# Tuning an antibody Fv against an Smr domain-containing protein

The target is an Smr domain-containing protein from the Terrabacteria group, and the sequence may represent just one domain of it.

Target sequence: MYRVDLHLKGETTESALYHLKQAIALSRKQHEKVLCAIVGYGSRGGTHKIQTAVLQELAVLKEKKQVKDYIIGSDMDLFSPRYQQLKGKEWIPEEVKRAKNPGEVIIIL

Starting Fv: VH: QVQLVESGAEVKKPGSSVKVSCKASGGNLNKVIFSWVRQAPGQGPEWMGGIIFGADDTKYAPKFQGRVTITADDFAGTVYMELSSLRSEDTAMYYCAKNLMTDKSLTMDVWGKGTTVTVSS VL: QSVLTQPPSVSAAPGQKVTISCSGSSVIIRFNAVSWYQQLPGTAPKLLIYDNNKRPSGIPDRFSGSKSGTSATLGITGLQTGDEADYYCGTWVEGFRSYPVFGGGTKLTVL

Predicted starting complex, target first:
Amino acid sequence: MYRVDLHLKGETTESALYHLKQAIALSRKQHEKVLCAIVGYGSRGGTHKIQTAVLQELAVLKEKKQVKDYIIGSDMDLFSPRYQQLKGKEWIPEEVKRAKNPGEVIIIL
Amino acid sequence: QVQLVESGAEVKKPGSSVKVSCKASGGNLNKVIFSWVRQAPGQGPEWMGGIIFGADDTKYAPKFQGRVTITADDFAGTVYMELSSLRSEDTAMYYCAKNLMTDKSLTMDVWGKGTTVTVSS
Amino acid sequence: QSVLTQPPSVSAAPGQKVTISCSGSSVIIRFNAVSWYQQLPGTAPKLLIYDNNKRPSGIPDRFSGSKSGTSATLGITGLQTGDEADYYCGTWVEGFRSYPVFGGGTKLTVL
Repeated sequence: MYRVDLHLKGETTESALYHLKQAIALSRKQHEKVLCAIVGYGSRGGTHKIQTAVLQELAVLKEKKQVKDYIIGSDMDLFSPRYQQLKGKEWIPEEVKRAKNPGEVIIIL
Repeated sequence: QVQLVESGAEVKKPGSSVKVSCKASGGNLNKVIFSWVRQAPGQGPEWMGGIIFGADDTKYAPKFQGRVTITADDFAGTVYMELSSLRSEDTAMYYCAKNLMTDKSLTMDVWGKGTTVTVSS
Repeated sequence: QSVLTQPPSVSAAPGQKVTISCSGSSVIIRFNAVSWYQQLPGTAPKLLIYDNNKRPSGIPDRFSGSKSGTSATLGITGLQTGDEADYYCGTWVEGFRSYPVFGGGTKLTVL
């Protein structure tokens, strides 16, 4: 599973989306089934600008069928409708399911 | 079908805690999700959190994280919600509800009649 | 402040049709199913519609739901005075801590 860090110090939402698209293209070229985007917890002020921008872009990419699906790491629980759709799929590594990390977005390719 | 009965109305002072119970009867409760939802006077419902009966996994809305604790007693068929550090803004009707989980949504398809918690000095 | 926006009120005469809208961001509405609840005066909410357009057992087919783009709609035909209630949409809201959220509500008056 490939990982891309999108919350590096000084990262703008624009540069994060550029890196996301590059990571998706690379992952497809390498035939990866899953890509983990690290978006972080956000600033102490409670804003989650990188996560928000990434989720908005992934919604567009999913509609264009350029990604199959995506899920926030912390939504890998039995309360989540998206996890109900993804539960039992073998291409999601168990370590990300157990981690339930809200600073990650898991992208199904 | 499942029926839900909350404990009786409570009057509390600011700074105290309240624990409301919800007795579930009828049907198989194993792995059923239950929610707590509150509704302040003149306002819409507000989801507080939920629990998976039997498994004890919980989830909380961000607003209530750290103040609310949801537990279950498998033997008694009862779900509990405890809200700490009460303020006057916590005055509301409190409902327990059984969730309907699909691969598209988490909804509340069976509701208790609710119980009032009043916080006043 | 809810992330789901509803008109505060709607009204129509008995026998007529009314619609109630529920709006949110495209991320919220596009990929998460919308539910609808009826709350008669002095009662608990009651599920009318789940998964955008499905009715639980016991809900008459004059209640309908639909979703398009950034908006969902509850439709009520053949209005009865007993339909006078508050109506709430609900959906799963994705974010740092995802959870169910209700709209602010719409008061239906039957005149």

The structures and effects described here all come from computational prediction, and none has been measured. Numbering runs sequentially along each chain and follows no antibody scheme. Residues marked VH or VL belong to the antibody, and all others belong to the target.

The starting design gathers around F79, in a target loop. VH I33, VH I52, VH K59, VH M101, VH L106 and VL W92 all lie against this aromatic residue. Beside it, VH K59 forms a salt bridge with D77, and VL S98 hydrogen-bonds to D75. In the short helix that follows, R82 pairs with VL E94, and Q85 meets VH D103. Farther away, VL F96 nestles against Y41, H48 and P102, while CDR-L1 rests along the helix carrying Q56 and A59.

Each trial makes its substitutions in the current lead, the best design so far, and is compared with it.

## Trial 1: VH D103P

Engagement of the target by the VH D103P variant is predicted to wane. In CDR-H3, the aspartate rests against Q85 and makes a backbone hydrogen bond to it. Proline keeps that bond but loses the packing. Its ring also restricts the backbone, so either the missing contact or a stiffer loop could be responsible. The starting design remains the lead.

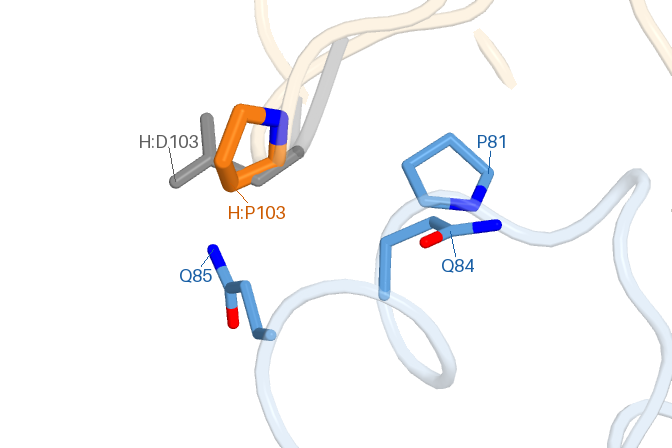
VH D103P near P81, Q84 and Q85, with the old side chain in gray, the new one in orange and target residues in blue. The close-ups each come from a single predicted structure, whose polar contacts are dashed; the description keeps to bonds found in a majority of the models.

## Trial 2: VL G95D

The VL G95D variant's predicted engagement with the target fades. This CDR-L3 glycine only grazes Q51 and I72, and aspartate adds no more than a brush with S74. Next door, VL F96 loses its backbone hydrogen bond to Q51 and its contact with P102, although VH M101 gains contact with P81. Adding a side chain here seems to disturb the neighboring phenylalanine, and the substitution is dropped.

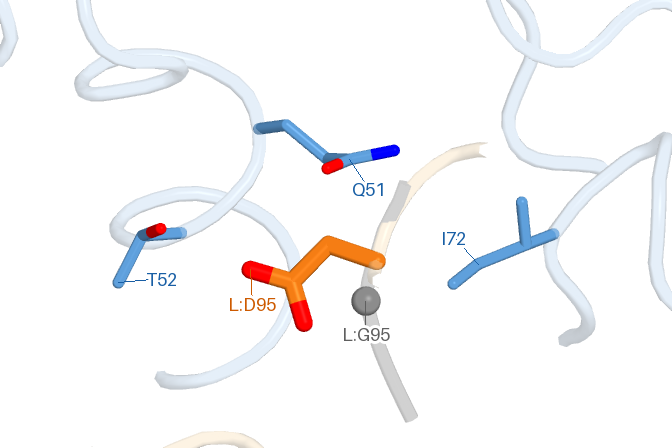
VL G95D beside Q51, T52 and I72.

## Trial 3: VH I33W and VH K59N

Taken together, VH I33W and VH K59N appear to strongly disfavor binding in the model. Both original residues, in CDR-H1 and CDR-H2 respectively, lie against F79, and the lysine also pairs with D77. The variant cannot be placed on the target reliably. Tryptophan may crowd F79, and neutral asparagine cannot form the salt bridge, but their effects cannot be separated. Neither is kept.

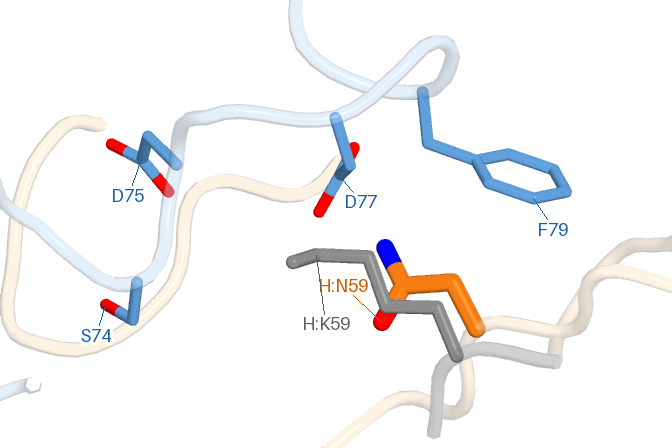
VH K59N with S74, D75, D77 and F79.

## Trial 4: VL F31S

What VL F31S does is boost predicted binding. The CDR-L1 phenylalanine leans on A59 and K62. Serine gives up those contacts, hydrogen-bonds to Y70 on a target strand, and makes a backbone hydrogen bond to R82. Elsewhere, VH D103 loses its backbone bond to Q85.

A smaller side chain plausibly lets the loop settle where its backbone can reach R82. A hydrophobic contact is not always worth the room it takes. This variant becomes the current lead.

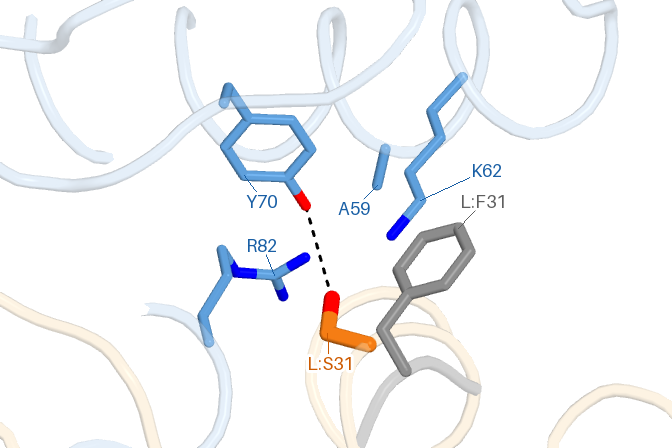
VL F31S among A59, K62, Y70 and R82.

## Trial 5: VL G95L

The predicted consequence of VL G95L is weakened binding. Like glycine, leucine only skims Q51 and I72, and it adds a faint touch on L55. The contacts show no clear cause for the decline. Since a charged and a hydrophobic replacement both fall short, the loop may depend on glycine's small size or backbone freedom. Glycine stays.

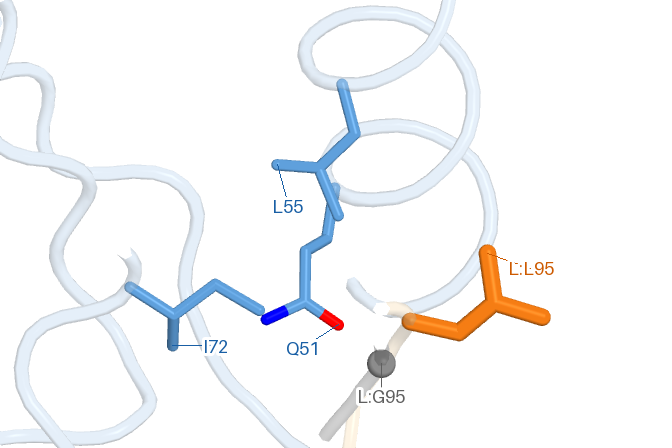
VL G95L next to Q51, L55 and I72.

## Trial 6: VL S98R

Modelled engagement of the target by the VL S98R variant drops sharply. The CDR-L3 serine hydrogen-bonds to D75, whereas the arginine variant has no dependable placement. A positive charge might seem a good match for an aspartate, but arginine is far longer than serine, and the target's positive R82 is nearby. Crowding or repulsion may outweigh any attraction. The lead is unchanged.

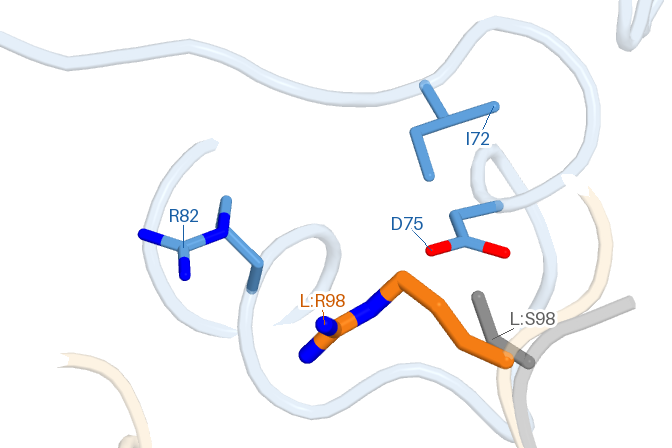
VL S98R laid onto the earlier design's pose, with I72, D75 and R82.

## Trial 7: VH M101S

The VH M101S variant's engagement with the target is expected to fade badly. From CDR-H3, methionine reaches both F79 and Q84. With serine, the model finds no convincing arrangement of the complex. A short, polar side chain probably leaves a gap in the nonpolar shell around F79, so methionine is retained.

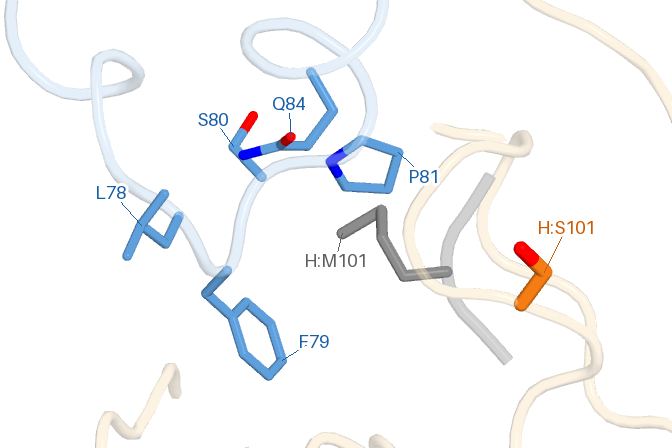
VH M101S facing L78, F79, S80, P81 and Q84.

## Trial 8: VL R30T and VL S31W

As a pair, VL R30T and VL S31W appear to disfavor predicted binding. In the current lead, the arginine lies against E63 and forms a salt bridge with it, while threonine makes no lasting contact. Tryptophan rests on A59, much as the original phenylalanine did, and lacks serine's bonds to Y70 and R82. Either the lost charge pair or the added bulk could explain the decline. Both substitutions are discarded.

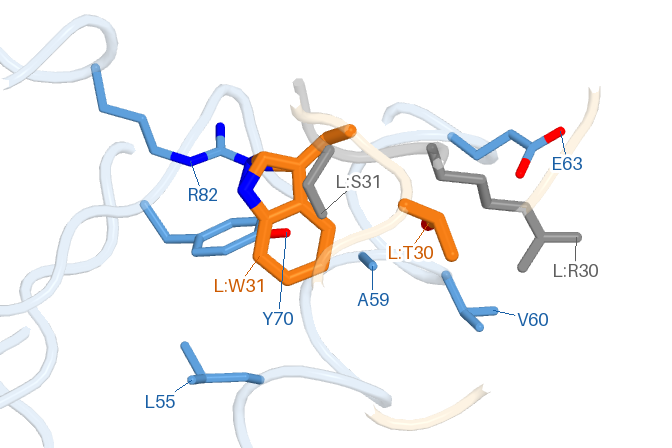
VL S31W and VL R30T with L55, A59, V60, E63, Y70 and R82.

## Trial 9: VH G50S and VL V27R

VH G50S and VL V27R together greatly reduce predicted binding. The CDR-H2 glycine sits at the very edge of F79, and the CDR-L1 valine lies against Q56. The variant yields no trustworthy pose, so new contacts cannot be read. Serine could intrude on the F79 pocket, or arginine could fit poorly against the helix. The lead stands.

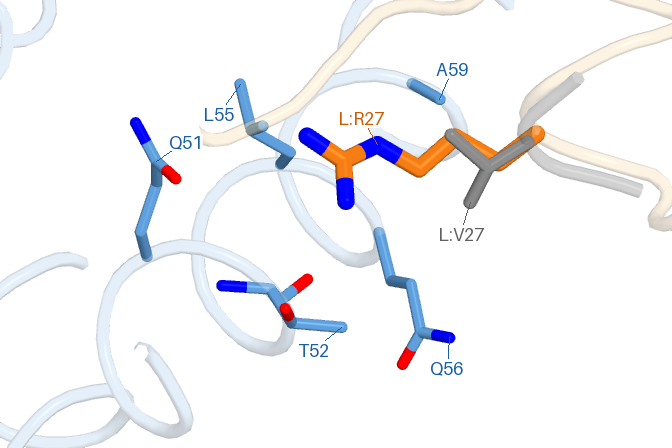
VL V27R laid onto the earlier design's pose, near Q51, T52, L55, Q56 and A59.

## Trial 10: VH D103P

The computed consequence of VH D103P, now in a lead carrying VL F31S, is greatly weakened binding. Aspartate rests against Q85, whereas proline only brushes P81, Q84 and Q85. VL S31 also loses its backbone bond to R82.

The penalty is larger than in trial 1, perhaps because this lead already lacks the backbone bond to Q85 and has a bond to R82 to lose. A substitution's cost can depend on its background. Aspartate stays.

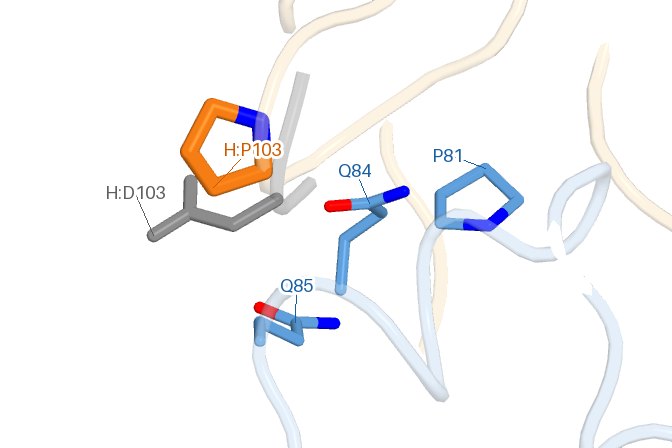
VH D103P beside P81, Q84 and Q85.

## Trial 11: VH T58V and VH D103A

Predicted engagement of the target by the variant carrying VH T58V and VH D103A falls steeply. In CDR-H2, valine grazes F79 just as threonine does, and alanine preserves the contact with Q85. The only visible loss is between VL F96 and P102, so the contacts do not explain a drop this large. Neither substitution is carried forward.

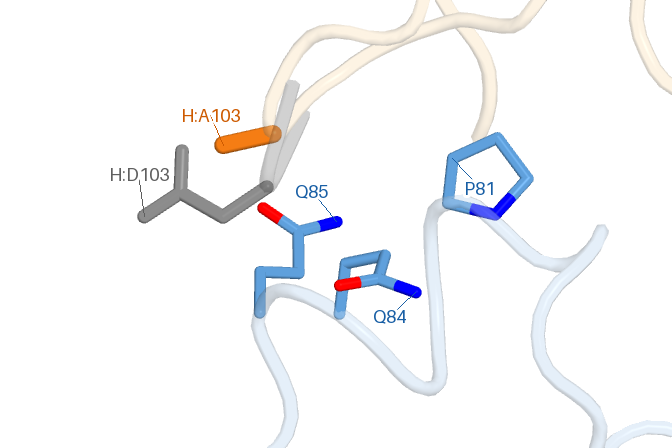
VH D103A with P81, Q84 and Q85.

## Trial 12: VL V27S and VL F96Y

With VL V27S and VL F96Y, engagement with the target is predicted to fade substantially. Serine fails to hold valine's contact with Q56. Tyrosine still meets Y41 and P102, but loses H48 and the backbone bond to Q51. CDR-L1 also gives up the VL R30 salt bridge to E63 and the VL S31 bonds to Y70 and R82.

Two modest chemical changes thus accompany a broad loosening of VL, though either could be the trigger. The lead is retained.

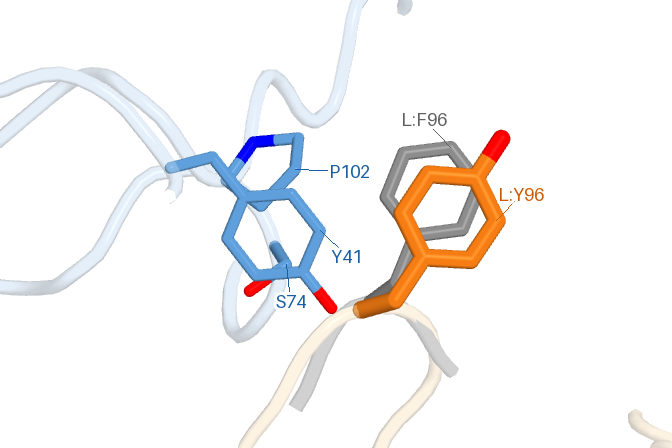
VL F96Y with Y41, S74 and P102, the old binder laid onto the new pose.

## Trial 13: VL S31K

Taken on its own, VL S31K appears to strongly disfavor binding in the prediction. Serine's bonds to Y70 and R82 vanish, and lysine finds no stable partner. VL V27 leaves Q56, VL R30 loses its salt bridge to E63, and VH D103 leaves Q85. A new backbone bond from VL G95 to S74 does not compensate.

A long, positive side chain probably fits poorly near K62 and R82, which are positive themselves. Serine remains in the lead.

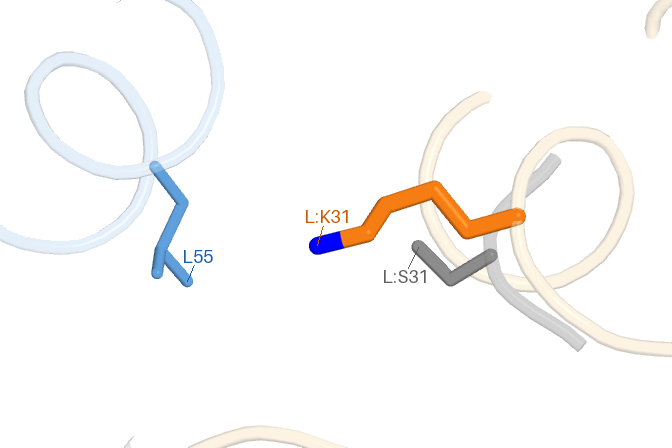
VL S31K with L55, the old binder laid onto the new pose.

## Trial 14: VH S105I

What VH S105I does is cut predicted binding severely. This CDR-H3 serine makes only glancing contact with P81, and the isoleucine variant has no credible placement. The larger, branched side chain may crowd the site or reshape the loop. Light contact does not necessarily mean there is room to fill. The substitution is dropped.

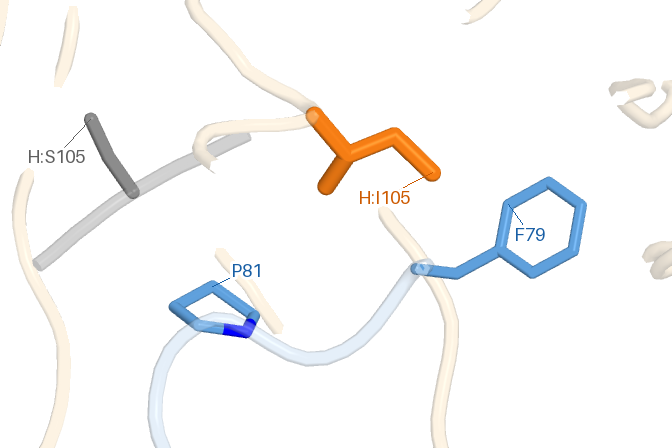
VH S105I laid onto the earlier design's pose, near F79 and P81.

## Trial 15: VH M101T and VH D103Q

The expected consequence of VH M101T with VH D103Q is much weaker binding. Threonine holds neither of methionine's partners, F79 and Q84, and glutamine trades the Q85 contact for a slight touch on Q84. VH K104 now lies against Q85 and VL E94 against R82, but VL S31 loses its backbone bond to R82.

The result fits the need for a long nonpolar residue suggested by trial 7, although glutamine may contribute too. The lead is unchanged.

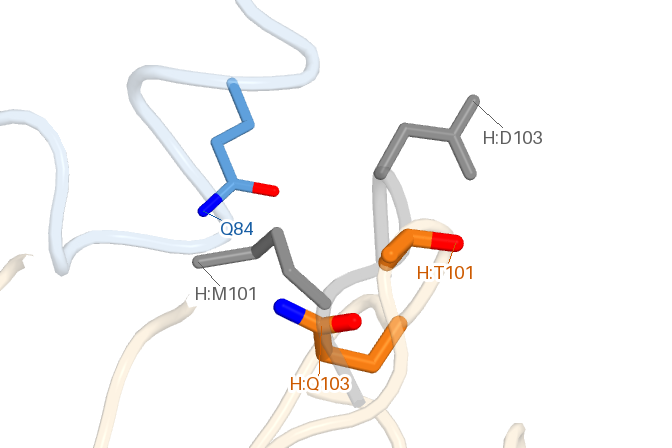
VH D103Q and VH M101T with Q84, the old binder laid onto the new pose.

## Trial 16: VH K104N and VL S31A

Engagement of the target by the variant carrying VH K104N and VL S31A is predicted to intensify. The CDR-H3 lysine only skims P81, whereas asparagine hydrogen-bonds to Q85. Alanine gives up the bond to Y70 but keeps the backbone bond to R82. Along the longer helix, VL S26 gains a hydrogen bond to Q56, and VL R30 gains contact with V60.

Neither substitution can be credited alone. Still, the Y70 bond is dispensable in this combination, suggesting that small size matters more at VL 31 than a hydroxyl does. Both are carried forward.

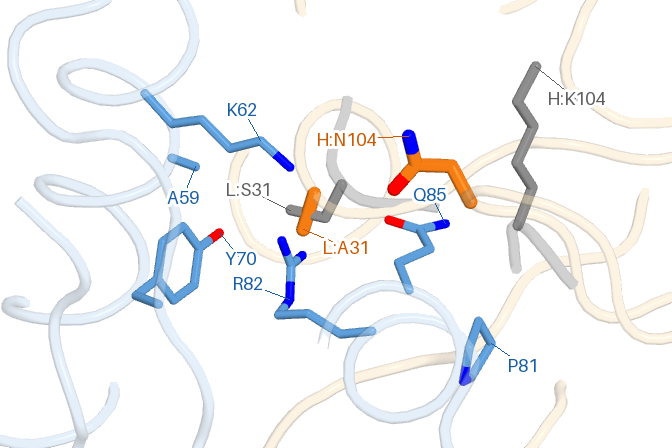
VL S31A and VH K104N with A59, K62, Y70, P81, R82 and Q85.

## The resulting design

The best design overall differs from the start by VH K104N and VL F31A, the latter reached by way of serine. It is predicted to bind better than the starting Fv, and its interface is modelled with confidence.

Final Fv: VH: QVQLVESGAEVKKPGSSVKVSCKASGGNLNKVIFSWVRQAPGQGPEWMGGIIFGADDTKYAPKFQGRVTITADDFAGTVYMELSSLRSEDTAMYYCAKNLMTDNSLTMDVWGKGTTVTVSS VL: QSVLTQPPSVSAAPGQKVTISCSGSSVIIRANAVSWYQQLPGTAPKLLIYDNNKRPSGIPDRFSGSKSGTSATLGITGLQTGDEADYYCGTWVEGFRSYPVFGGGTKLTVL

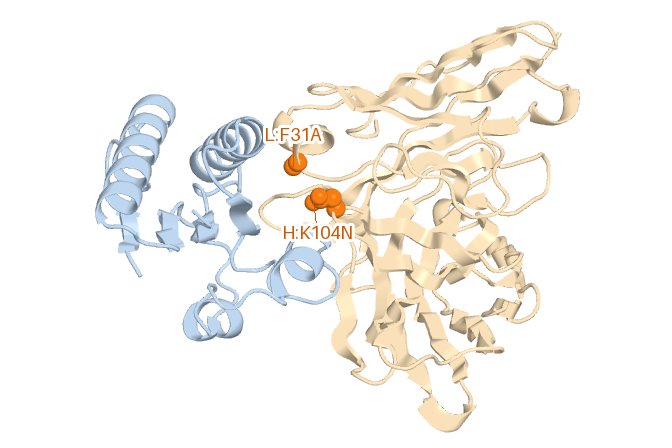
The whole final complex, with the target in pale blue, the binder in pale orange and the side chains that differ from the start as orange spheres.

## What this target wants from a binder

The predictions favor a largely nonpolar shell around F79, supplied by VH I33, VH I52, VH M101 and VL W92, with VH L106 against nearby P81. The evidence is clearest for long, hydrophobic VH M101. Phenylalanine at VL 96 provides another anchor against Y41, H48 and P102, although it was never changed alone.

Around these anchors, the favored design pairs VH K59 with D77, VL E94 with R82 and VL R30 with E63, and offers D75 the small hydroxyl of VL S98. Q85 is met by VH D103 and the amide of VH N104, while Q56 is met by VL S26 and VL V27. At VL 31, the predictions favor serine or alanine, with the backbone bonding to R82.

They disfavor large residues at VL 31, aspartate or leucine in place of VL G95, arginine at VL 98, isoleucine at VH 105, proline at VH 103 and short polar residues at VH 101. At the loop positions tested, added bulk never improves the prediction, and compact side chains that let the backbone approach the target appear to serve better.